# Designing a nanobody against a DksA C4-type domain-containing protein

The target is a DksA C4-type domain-containing protein from Chloroflexota.

Target sequence: MAIDRLPRAEARVTEGQREAIEEAMRIIVEEDRERGVDPFATFGCRRCGKQRQLIGSVDYEGIRLCNSCATRFEMARMTGKARSAAAFVGQTTNAH

Starting nanobody, numbered sequentially along the chain: QVQLQESGGGLVQAGGSLRLSCAASGSTFGIKVMGWYRQAPGKEREFVATITRRGRARYADSVKGRFTISRDNAKNTVYLQMNSLKPEDTAVYYCAVFRYDDDDGFILKVYWGQGTQVTVSS

Predicted complex (target, then binder):
Amino acid sequence: MAIDRLPRAEARVTEGQREAIEEAMRIIVEEDRERGVDPFATFGCRRCGKQRQLIGSVDYEGIRLCNSCATRFEMARMTGKARSAAAFVGQTTNAH
Amino acid sequence: QVQLQESGGGLVQAGGSLRLSCAASGSTFGIKVMGWYRQAPGKEREFVATITRRGRARYADSVKGRFTISRDNAKNTVYLQMNSLKPEDTAVYYCAVFRYDDDDGFILKVYWGQGTQVTVSS
Repeated sequence: MAIDRLPRAEARVTEGQREAIEEAMRIIVEEDRERGVDPFATFGCRRCGKQRQLIGSVDYEGIRLCNSCATRFEMARMTGKARSAAAFVGQTTNAH
Repeated sequence: QVQLQESGGGLVQAGGSLRLSCAASGSTFGIKVMGWYRQAPGKEREFVATITRRGRARYADSVKGRFTISRDNAKNTVYLQMNSLKPEDTAVYYCAVFRYDDDDGFILKVYWGQGTQVTVSS
């Protein structure tokens, strides 16, 4: 059983928006399943240290980051503040 | 804040082709899925196609084999190649992008373009 919060639609959206979000979640889950990823699995994020859903996470040459930390890493890489995920996690800050 | 700009719509005869494009700008980091929906007059918006960052695509049954979705991650742009168009494909086509908006990564949110009209005449 999943012990974490699954990706889900915003609570105050129209029926059509909810259906679109659910369809998008299905393709994410299907892609991860084809790659051998359990859609309900969790992992310890290498940057924030929290147990996170494996769905939406990204592996950067062996360093797995949750969705939010991966997003922040990609921003840091684009702005020149981190050149690799290893450098990003080694910065030792809990910057969001 | 994601801004979406669709292009490529227009009038085409049945059997013809069109290529739609949609470029995303603004807060585009973390876009997981891009796609296309359509809405004909008097009908609800319906799914056409989606594609993940890694290129996995899904299609509505009504368009399989005729439509191809693709994306350019460097440009945050999604495309829809529409071949063998039929009058029933006539609709406003909306670009959709899906990304997580919260720091916890649990709330997936959809952003819509303003739409581009596709009209397929007999």

All structures and binding effects described here are computed predictions, not measurements.

## Design 1: G30Y/L108F

What happens when the binder gains aromatic rings at Gly30 in CDR1 and Leu108 in CDR3?

Result: The pair is predicted to be neutral. Gly30 only grazes target Thr71, whereas Tyr30 rests against target Val58. Phe108 keeps leucine's contacts with Ile21, Ala24 and Met25 on a target helix and adds Ile28. This nonpolar patch seems to accommodate a ring, but the extra packing brings no net gain. The starting design remains the parent, the best so far and the basis for further substitutions.

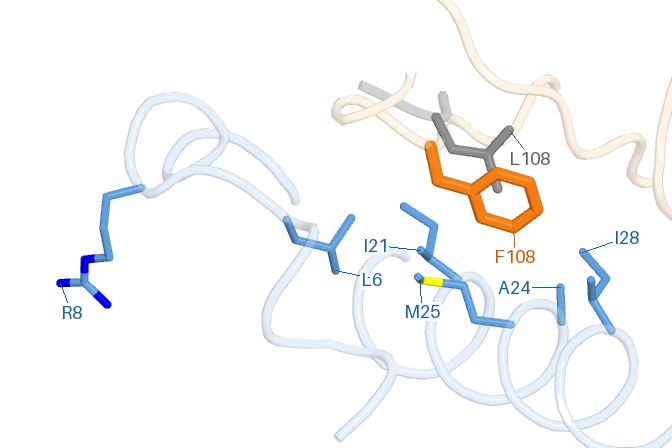
L108F beside target Ile21, Ala24, Met25 and Ile28, with the old side chain gray, the new one orange and target residues blue. Dashes in these pictures mark polar contacts in a single prediction; the discussion ignores those that don't recur across predictions.

## Design 2: D103S/V110F

How does CDR3 respond to serine at Asp103 and phenylalanine at Val110?

Result: The design ranks lower and cannot be placed reliably on the target. In the parent, Asp103 makes little contact, while Val110 sits against target Gln17 and Ile21. A ring may crowd that helical surface, though neither substitution is tested alone.

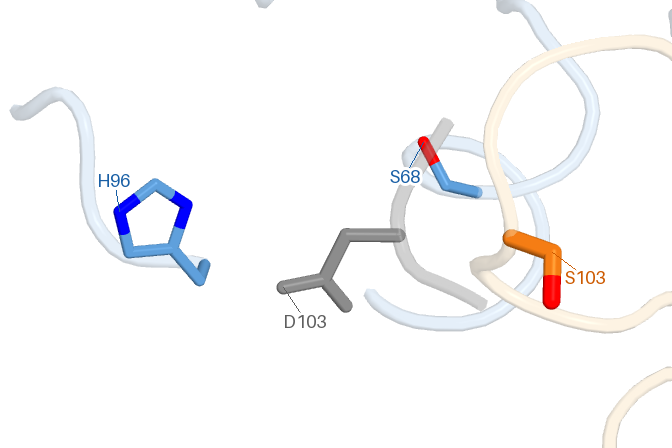
D103S laid onto the parent's pose, near target Ser68 and His96.

## Design 3: R53K/D103L

What if Arg53 in CDR2 becomes lysine and Asp103 in CDR3 becomes leucine?

Result: These substitutions are predicted to be harmless, and the parent stays. Lys53 loses arginine's faint contact with target Val58. Leu103 lies against target Ser68 and hydrogen bonds to it through the binder's backbone. Both original residues are peripheral here, which may explain the tolerance.

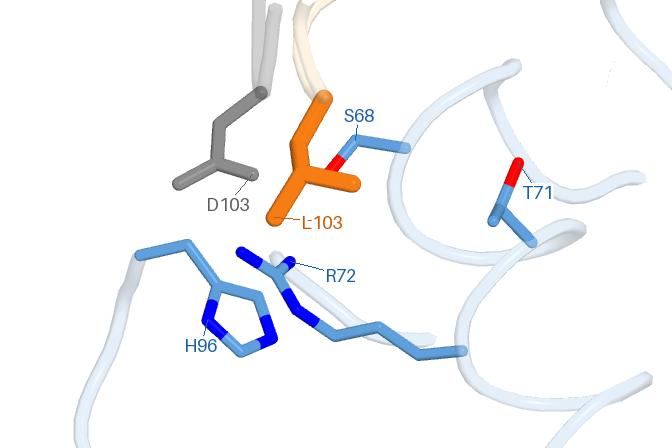
D103L near target Ser68, Thr71 and Arg72.

## Design 4: D102E/F106I

What follows from lengthening Asp102 to glutamate and replacing Phe106 with isoleucine, both in CDR3?

Result: The combination is predicted to be deleterious, leaving no dependable model of the complex. The parent's Asp102 has no stable partner, but Phe106 leans on target Gln53 and forms a backbone-to-backbone hydrogen bond with target Arg8. A β-branched isoleucine might disturb that arrangement, although glutamate could also contribute.

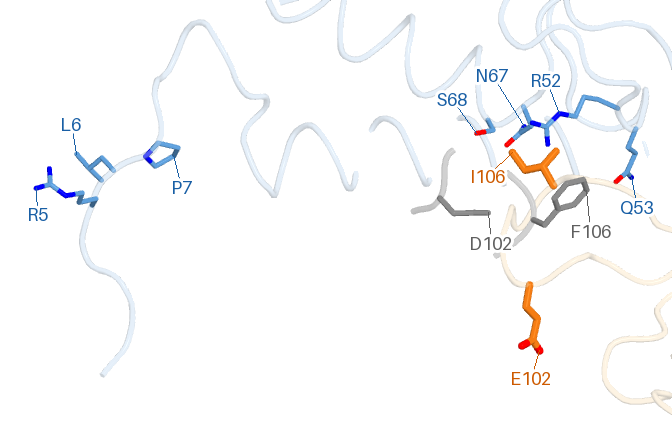
F106I and D102E with target Pro7, Arg52, Gln53 and Asn67.

## Design 5: F106P/K109S

How does the binder fare with proline at Phe106 and serine at Lys109 in CDR3?

Result: It ranks about level with the parent, which is retained. Pro106 still meets target Gln53 but lacks the backbone bond to Arg8, and uncharged Ser109 gives up the salt bridge to target Glu10. Binder Tyr100 gains packing against target Ile55 and Gly56, perhaps offsetting those losses.

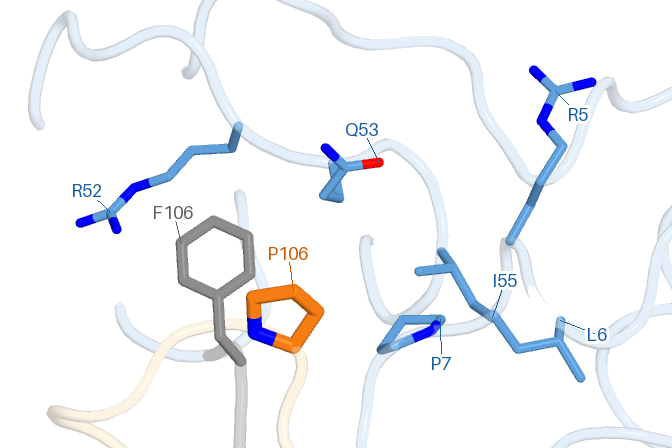
F106P among target Pro7, Arg52, Gln53 and Ile55.

## Design 6: R58Y/L108N

What is the effect of tyrosine at Arg58 in CDR2 together with asparagine at Leu108 in CDR3?

Result: The effect is predicted to be harmful, and the binding geometry becomes uncertain. In the parent, Arg58 forms salt bridges with target Glu23 and Glu30, which tyrosine cannot reproduce. Asparagine puts a polar amide where leucine covers target Ile21, Ala24 and Met25. Either mismatch could account for the decline.

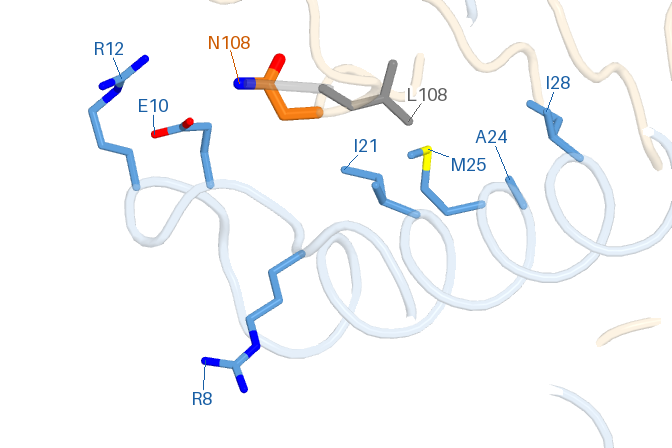
L108N facing target Ile21, Ala24, Met25 and Ile28.

## Design 7: T52N/R58A

What happens when CDR2 takes asparagine at Thr52 and alanine at Arg58?

Result: The design ranks far lower, with no trustworthy placement. The parent's Thr52 fits against target Ile27 and Glu31 and hydrogen bonds to the latter, a combination asparagine may not match. Alanine removes Arg58's salt bridges and its reach toward target Ile27. Together they plausibly weaken CDR2's predicted hold on the helix.

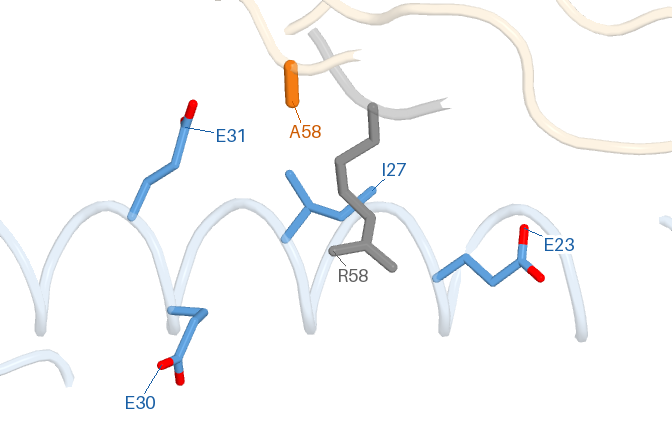
R58A opposite target Glu23, Ile27, Glu30 and Glu31.

## Design 8: K32I/R56K

What if Lys32 in CDR1 becomes isoleucine and Arg56 in CDR2 becomes lysine?

Result: The pair is predicted to be beneficial, and this design becomes the parent. Position 32 trades a hydrogen bond to target Asn67 for nonpolar packing against target Ile28. Lys56 keeps the salt bridge to target Glu34 and the contacts with Ile27 and Glu31, while the bridge to Glu30 becomes simple packing. Covering Ile28 is a plausible source of the gain, but the two effects are not separated.

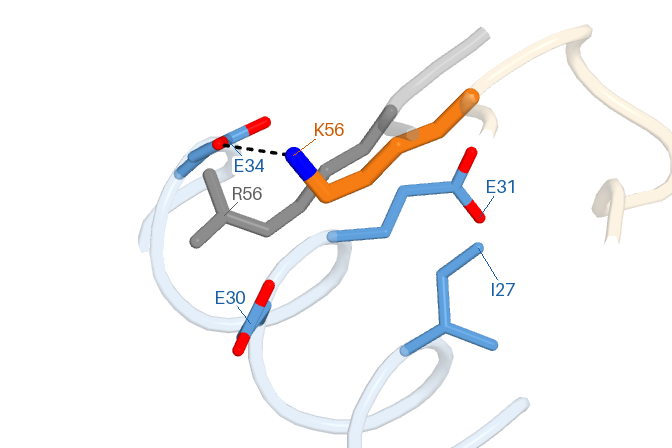
R56K alongside target Ile27, Glu30, Glu31 and Glu34.

## Design 9: K56W/L108W

How do tryptophans fare at Lys56 in CDR2 and Leu108 in CDR3?

Result: They are predicted to be neutral and are not carried forward. Trp56 lies along target Ile27, Glu31 and Glu34, without lysine's salt bridge. Leu108 meets only target Ile21 in this parent; Trp108 adds target Pro7, Ala24 and Met25, plus a backbone bond to Glu10. Elsewhere, binder Asp104 loses its salt bridge to target Arg52. Broader packing may be balancing lost charge pairs.

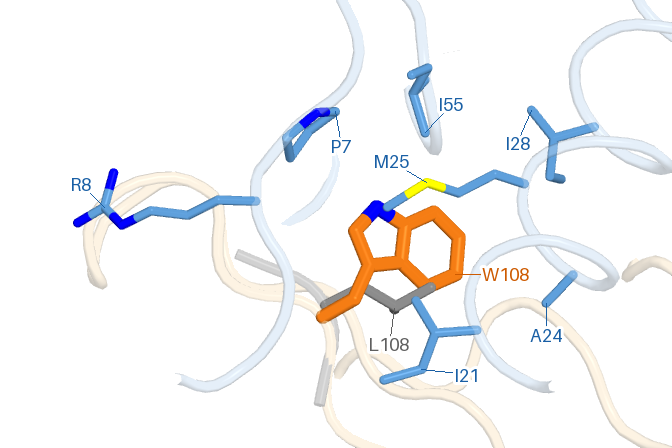
L108W with target Pro7, Ile21, Ala24 and Met25.

## Design 10: F29T/F106P

What comes of exchanging Phe29 in CDR1 for threonine and Phe106 in CDR3 for proline?

Result: This design ranks higher and takes over as parent. The smaller Thr29 keeps contact with target Thr71 and adds its helical neighbor Ala70. Position 106 shifts its packing from target Gln53 to Pro7, retaining the backbone bond to Arg8. Binder Gly30 and Asp102 gain backbone hydrogen bonds to target Asn67 and Arg52, respectively, and binder Ile32 reaches target Ile55, although binder Asp104 loses its salt bridge. The loops may settle better without the rings. F106P also appears in a neutral pair on an earlier parent, so credit remains unassigned.

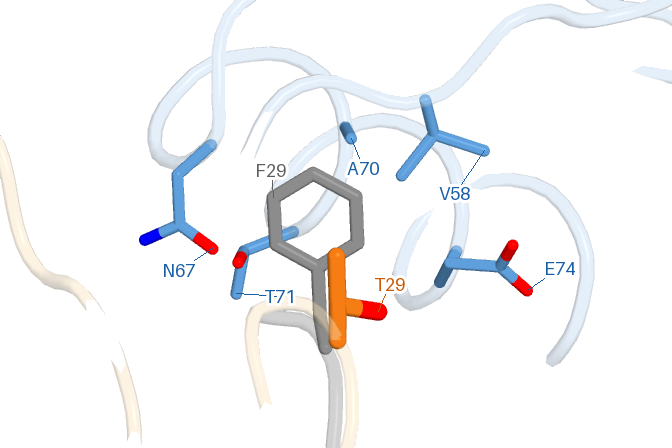
F29T near target Asn67, Ala70 and Thr71, with the old binder laid onto the new pose.

## Design 11: I32S/Y100E

How does the interface respond to serine at Ile32 in CDR1 and glutamate at Tyr100 in CDR3?

Result: The substitutions are predicted to be deleterious. Ile32 covers target Ile28 and Ile55, whereas serine hardly reaches the surface. Tyr100 nestles among target Pro7, Ile55, Gly56 and Asn67 and hydrogen bonds to Gln53, while glutamate makes only glancing contacts. Smaller, more polar side chains appear poorly suited to this largely nonpolar region.

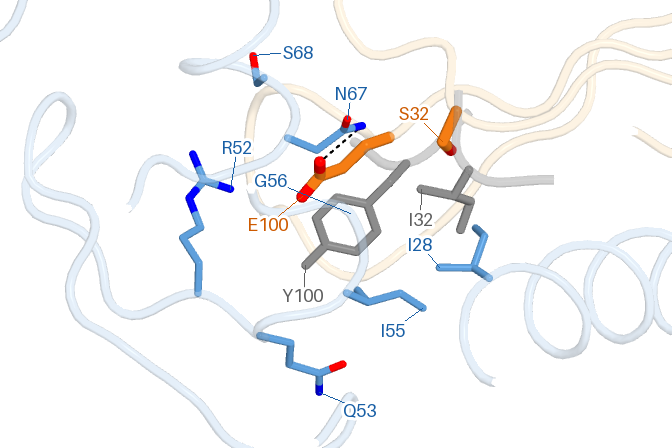
Y100E and I32S around target Ile28, Gln53, Ile55 and Asn67.

## Design 12: K56P/Y100S

What happens with proline at Lys56 in CDR2 and serine at Tyr100 in CDR3?

Result: The pair is predicted to be very harmful, and no convincing complex emerges. Proline cannot replace lysine's salt bridge to target Glu34 and may distort the loop. Serine retains a hydroxyl but lacks the ring that spans target Pro7 and Ile55. Two separate parts of the interface probably suffer at once.

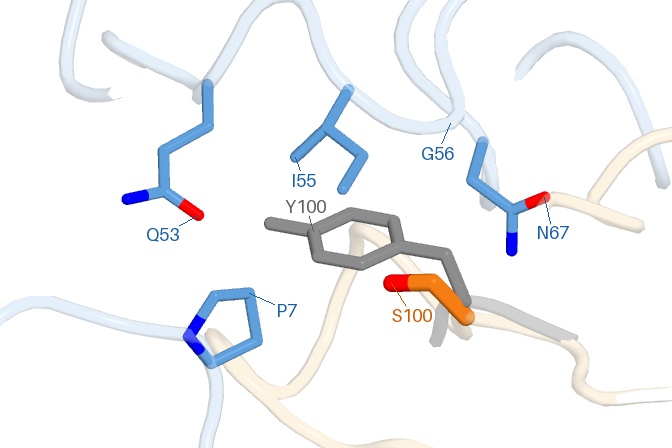
Y100S laid onto the parent's pose, beside target Pro7, Gln53 and Ile55.

## Design 13: T52S/Y100F

What if Thr52 in CDR2 loses its methyl group and Tyr100 in CDR3 its hydroxyl?

Result: The design ranks lower. Ser52 keeps the hydrogen bond to target Glu31 and the contact with Ile27, but loses its packing against Glu31. Phe100 retains only target Pro7, losing the hydrogen bonds to Gln53 and Asn67 and its other packing. Tyrosine's hydroxyl may help seat the ring, though the missing methyl could matter too.

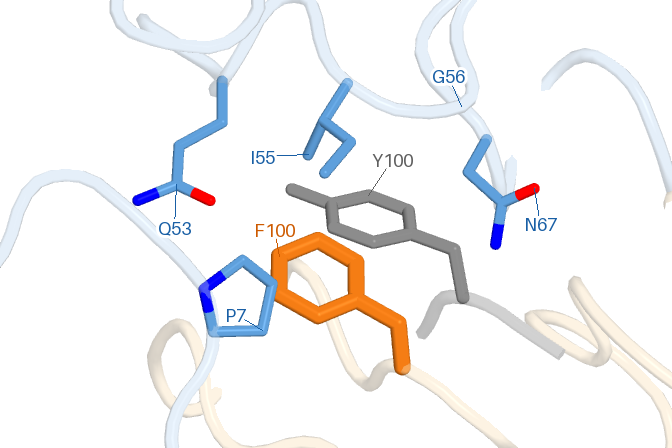
Y100F with target Pro7, Gln53, Ile55, Gly56 and Asn67.

## Design 14: D101L/D102Q

What is the effect of turning CDR3's Asp101 and Asp102 into leucine and glutamine?

Result: The change is predicted to be helpful, giving a new parent. Asp101 only skims the target, and Leu101 has no consistent partner. Asp102 has a salt bridge to target Arg52 and hydrogen bonds to Asn67 and Ser68; Gln102 instead lies along the target strand at Arg52 and Gln53, bonding to Gln53's backbone. Binder Lys109 regains its salt bridge to target Glu10. The contacts alone do not explain the gain, though less repulsion within this aspartate-rich loop might.

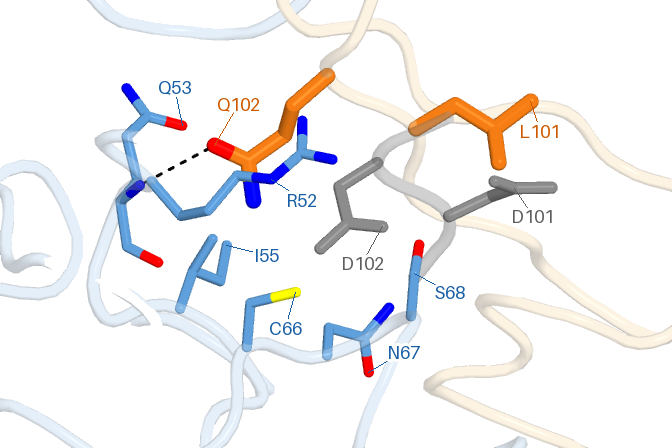
D102Q and D101L near target Arg52, Gln53, Asn67 and Ser68.

## Design 15: G30T/Q102G

How does the binder fare with threonine at Gly30 in CDR1 and glycine at Gln102 in CDR3?

Result: It ranks lower, and its position on the target shifts. Gly30's backbone hydrogen bonds to target Asn67 and Thr71 disappear with threonine. Gly102 makes a backbone bond to target Asn67 but loses glutamine's contacts with the strand, and binder Ile32 leaves target Ile55. New hydrogen bonds from binder Thr29 and Arg99 apparently do not compensate.

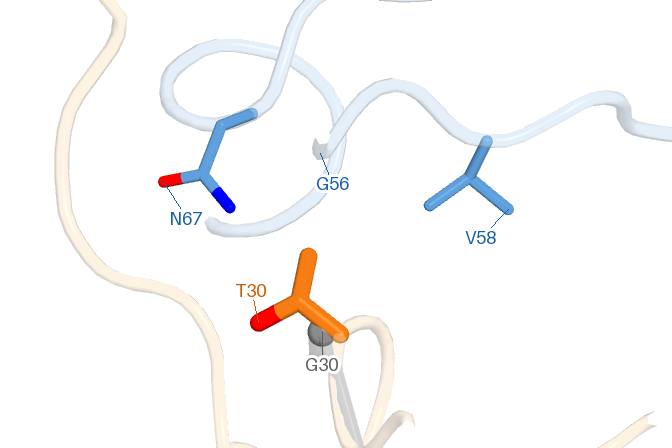
G30T near target Gly56, Val58 and Asn67, with the old binder laid onto the new pose.

## Design 16: A57S/I107E

What follows from serine at Ala57 in CDR2 and glutamate at Ile107 in CDR3?

Result: The pair is predicted to be harmless, leaving the parent in place. Either residue at 57 merely brushes target Ile27, and Glu107 loses isoleucine's marginal contacts with target Pro7, Arg8 and Glu10. Both positions seem peripheral. Binder Lys109 loses its salt bridge to target Glu10 without evident cost.

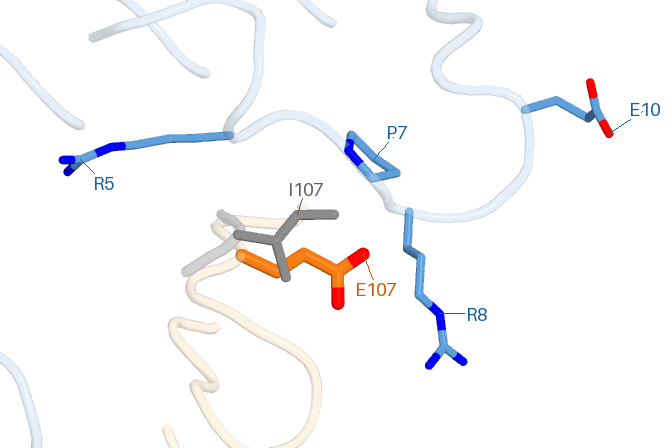
I107E near target Arg5, Pro7, Arg8 and Glu10.

## Design 17: I32L/R58W

What happens when Ile32 in CDR1 becomes leucine and Arg58 in CDR2 becomes tryptophan?

Result: The combination is predicted to be strongly deleterious. Leu32 keeps contact with target Ile28 and Asn67 but misses Ile55 and Gly56, suggesting that branching matters. Trp58 rests on target Ile27 and Glu30 without arginine's salt bridge to Glu23. Binder Phe47 also loses its packing against target Glu23, and binder Thr52 and Lys56 lose theirs against target Ile27, as though the bulky ring displaces its neighbors.

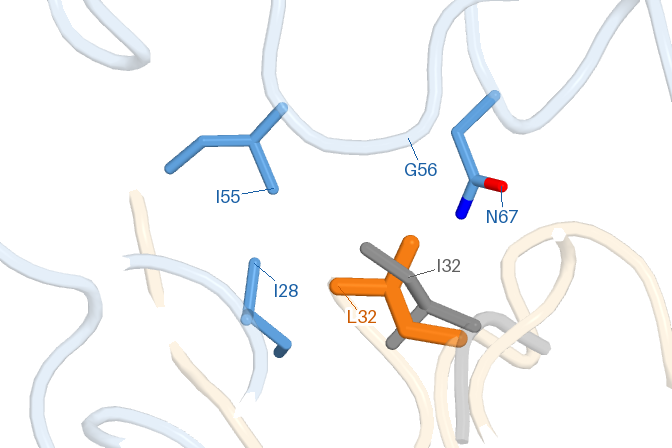
I32L among target Ile28, Ile55, Gly56 and Asn67.

## The resulting nanobody

Design 14 is the best overall. It carries F29T/K32I/R56K/D101L/D102Q/F106P and ranks far higher than the start, with a confidently predicted interface.

Final sequence: QVQLQESGGGLVQAGGSLRLSCAASGSTTGIIVMGWYRQAPGKEREFVATITRRGKARYADSVKGRFTISRDNAKNTVYLQMNSLKPEDTAVYYCAVFRYLQDDGPILKVYWGQGTQVTVSS

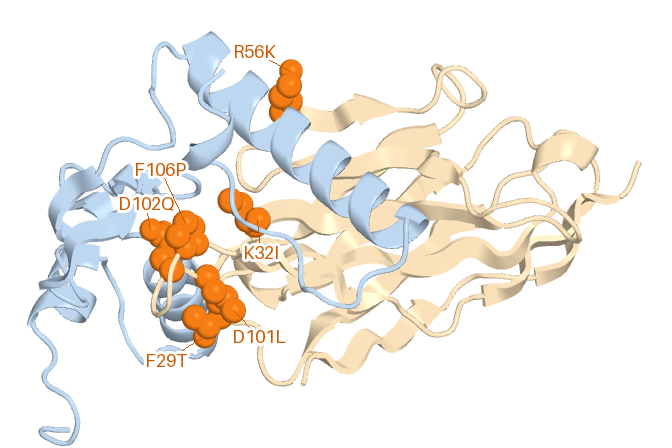
The whole final complex, with the target pale blue, the binder pale orange and side chains that differ from the start as orange spheres.

## What this target wants from a binder

Because the substitutions come in pairs, preferences at single positions are inferences.

The predictions favor nonpolar cover for the target's helical face at Ala20, Ile21, Ala24, Met25 and Ile28. Binder Ile32, Val33, Phe98, Leu108 and Val110 provide it, helped by framework Tyr37 and Trp112. Position 108 also accepts aromatic rings.

Along the acidic side of that helix, they favor binder Thr52 hydrogen bonding to target Glu31 and binder Arg58 pairing with target Glu23. Every design that replaces Arg58 ranks lower. Binder position 56 is more permissive, accepting arginine, lysine or tryptophan.

Around target Gln53, Ile55 and Asn67, the favored binder residues are Tyr100, with both ring and hydroxyl, Ile32 and Gln102. Thr29 and Pro106 are favored together, while positions 57 and 107 tolerate polar replacements.

The predictions argue against replacing Tyr100 or Arg58, placing small polar residues at 32 or 108, and putting proline at 56. Changes at Thr52, glycine at 102, isoleucine at 106 and phenylalanine at 110 also warrant caution. Extra contacts alone do not ensure a better predicted binder.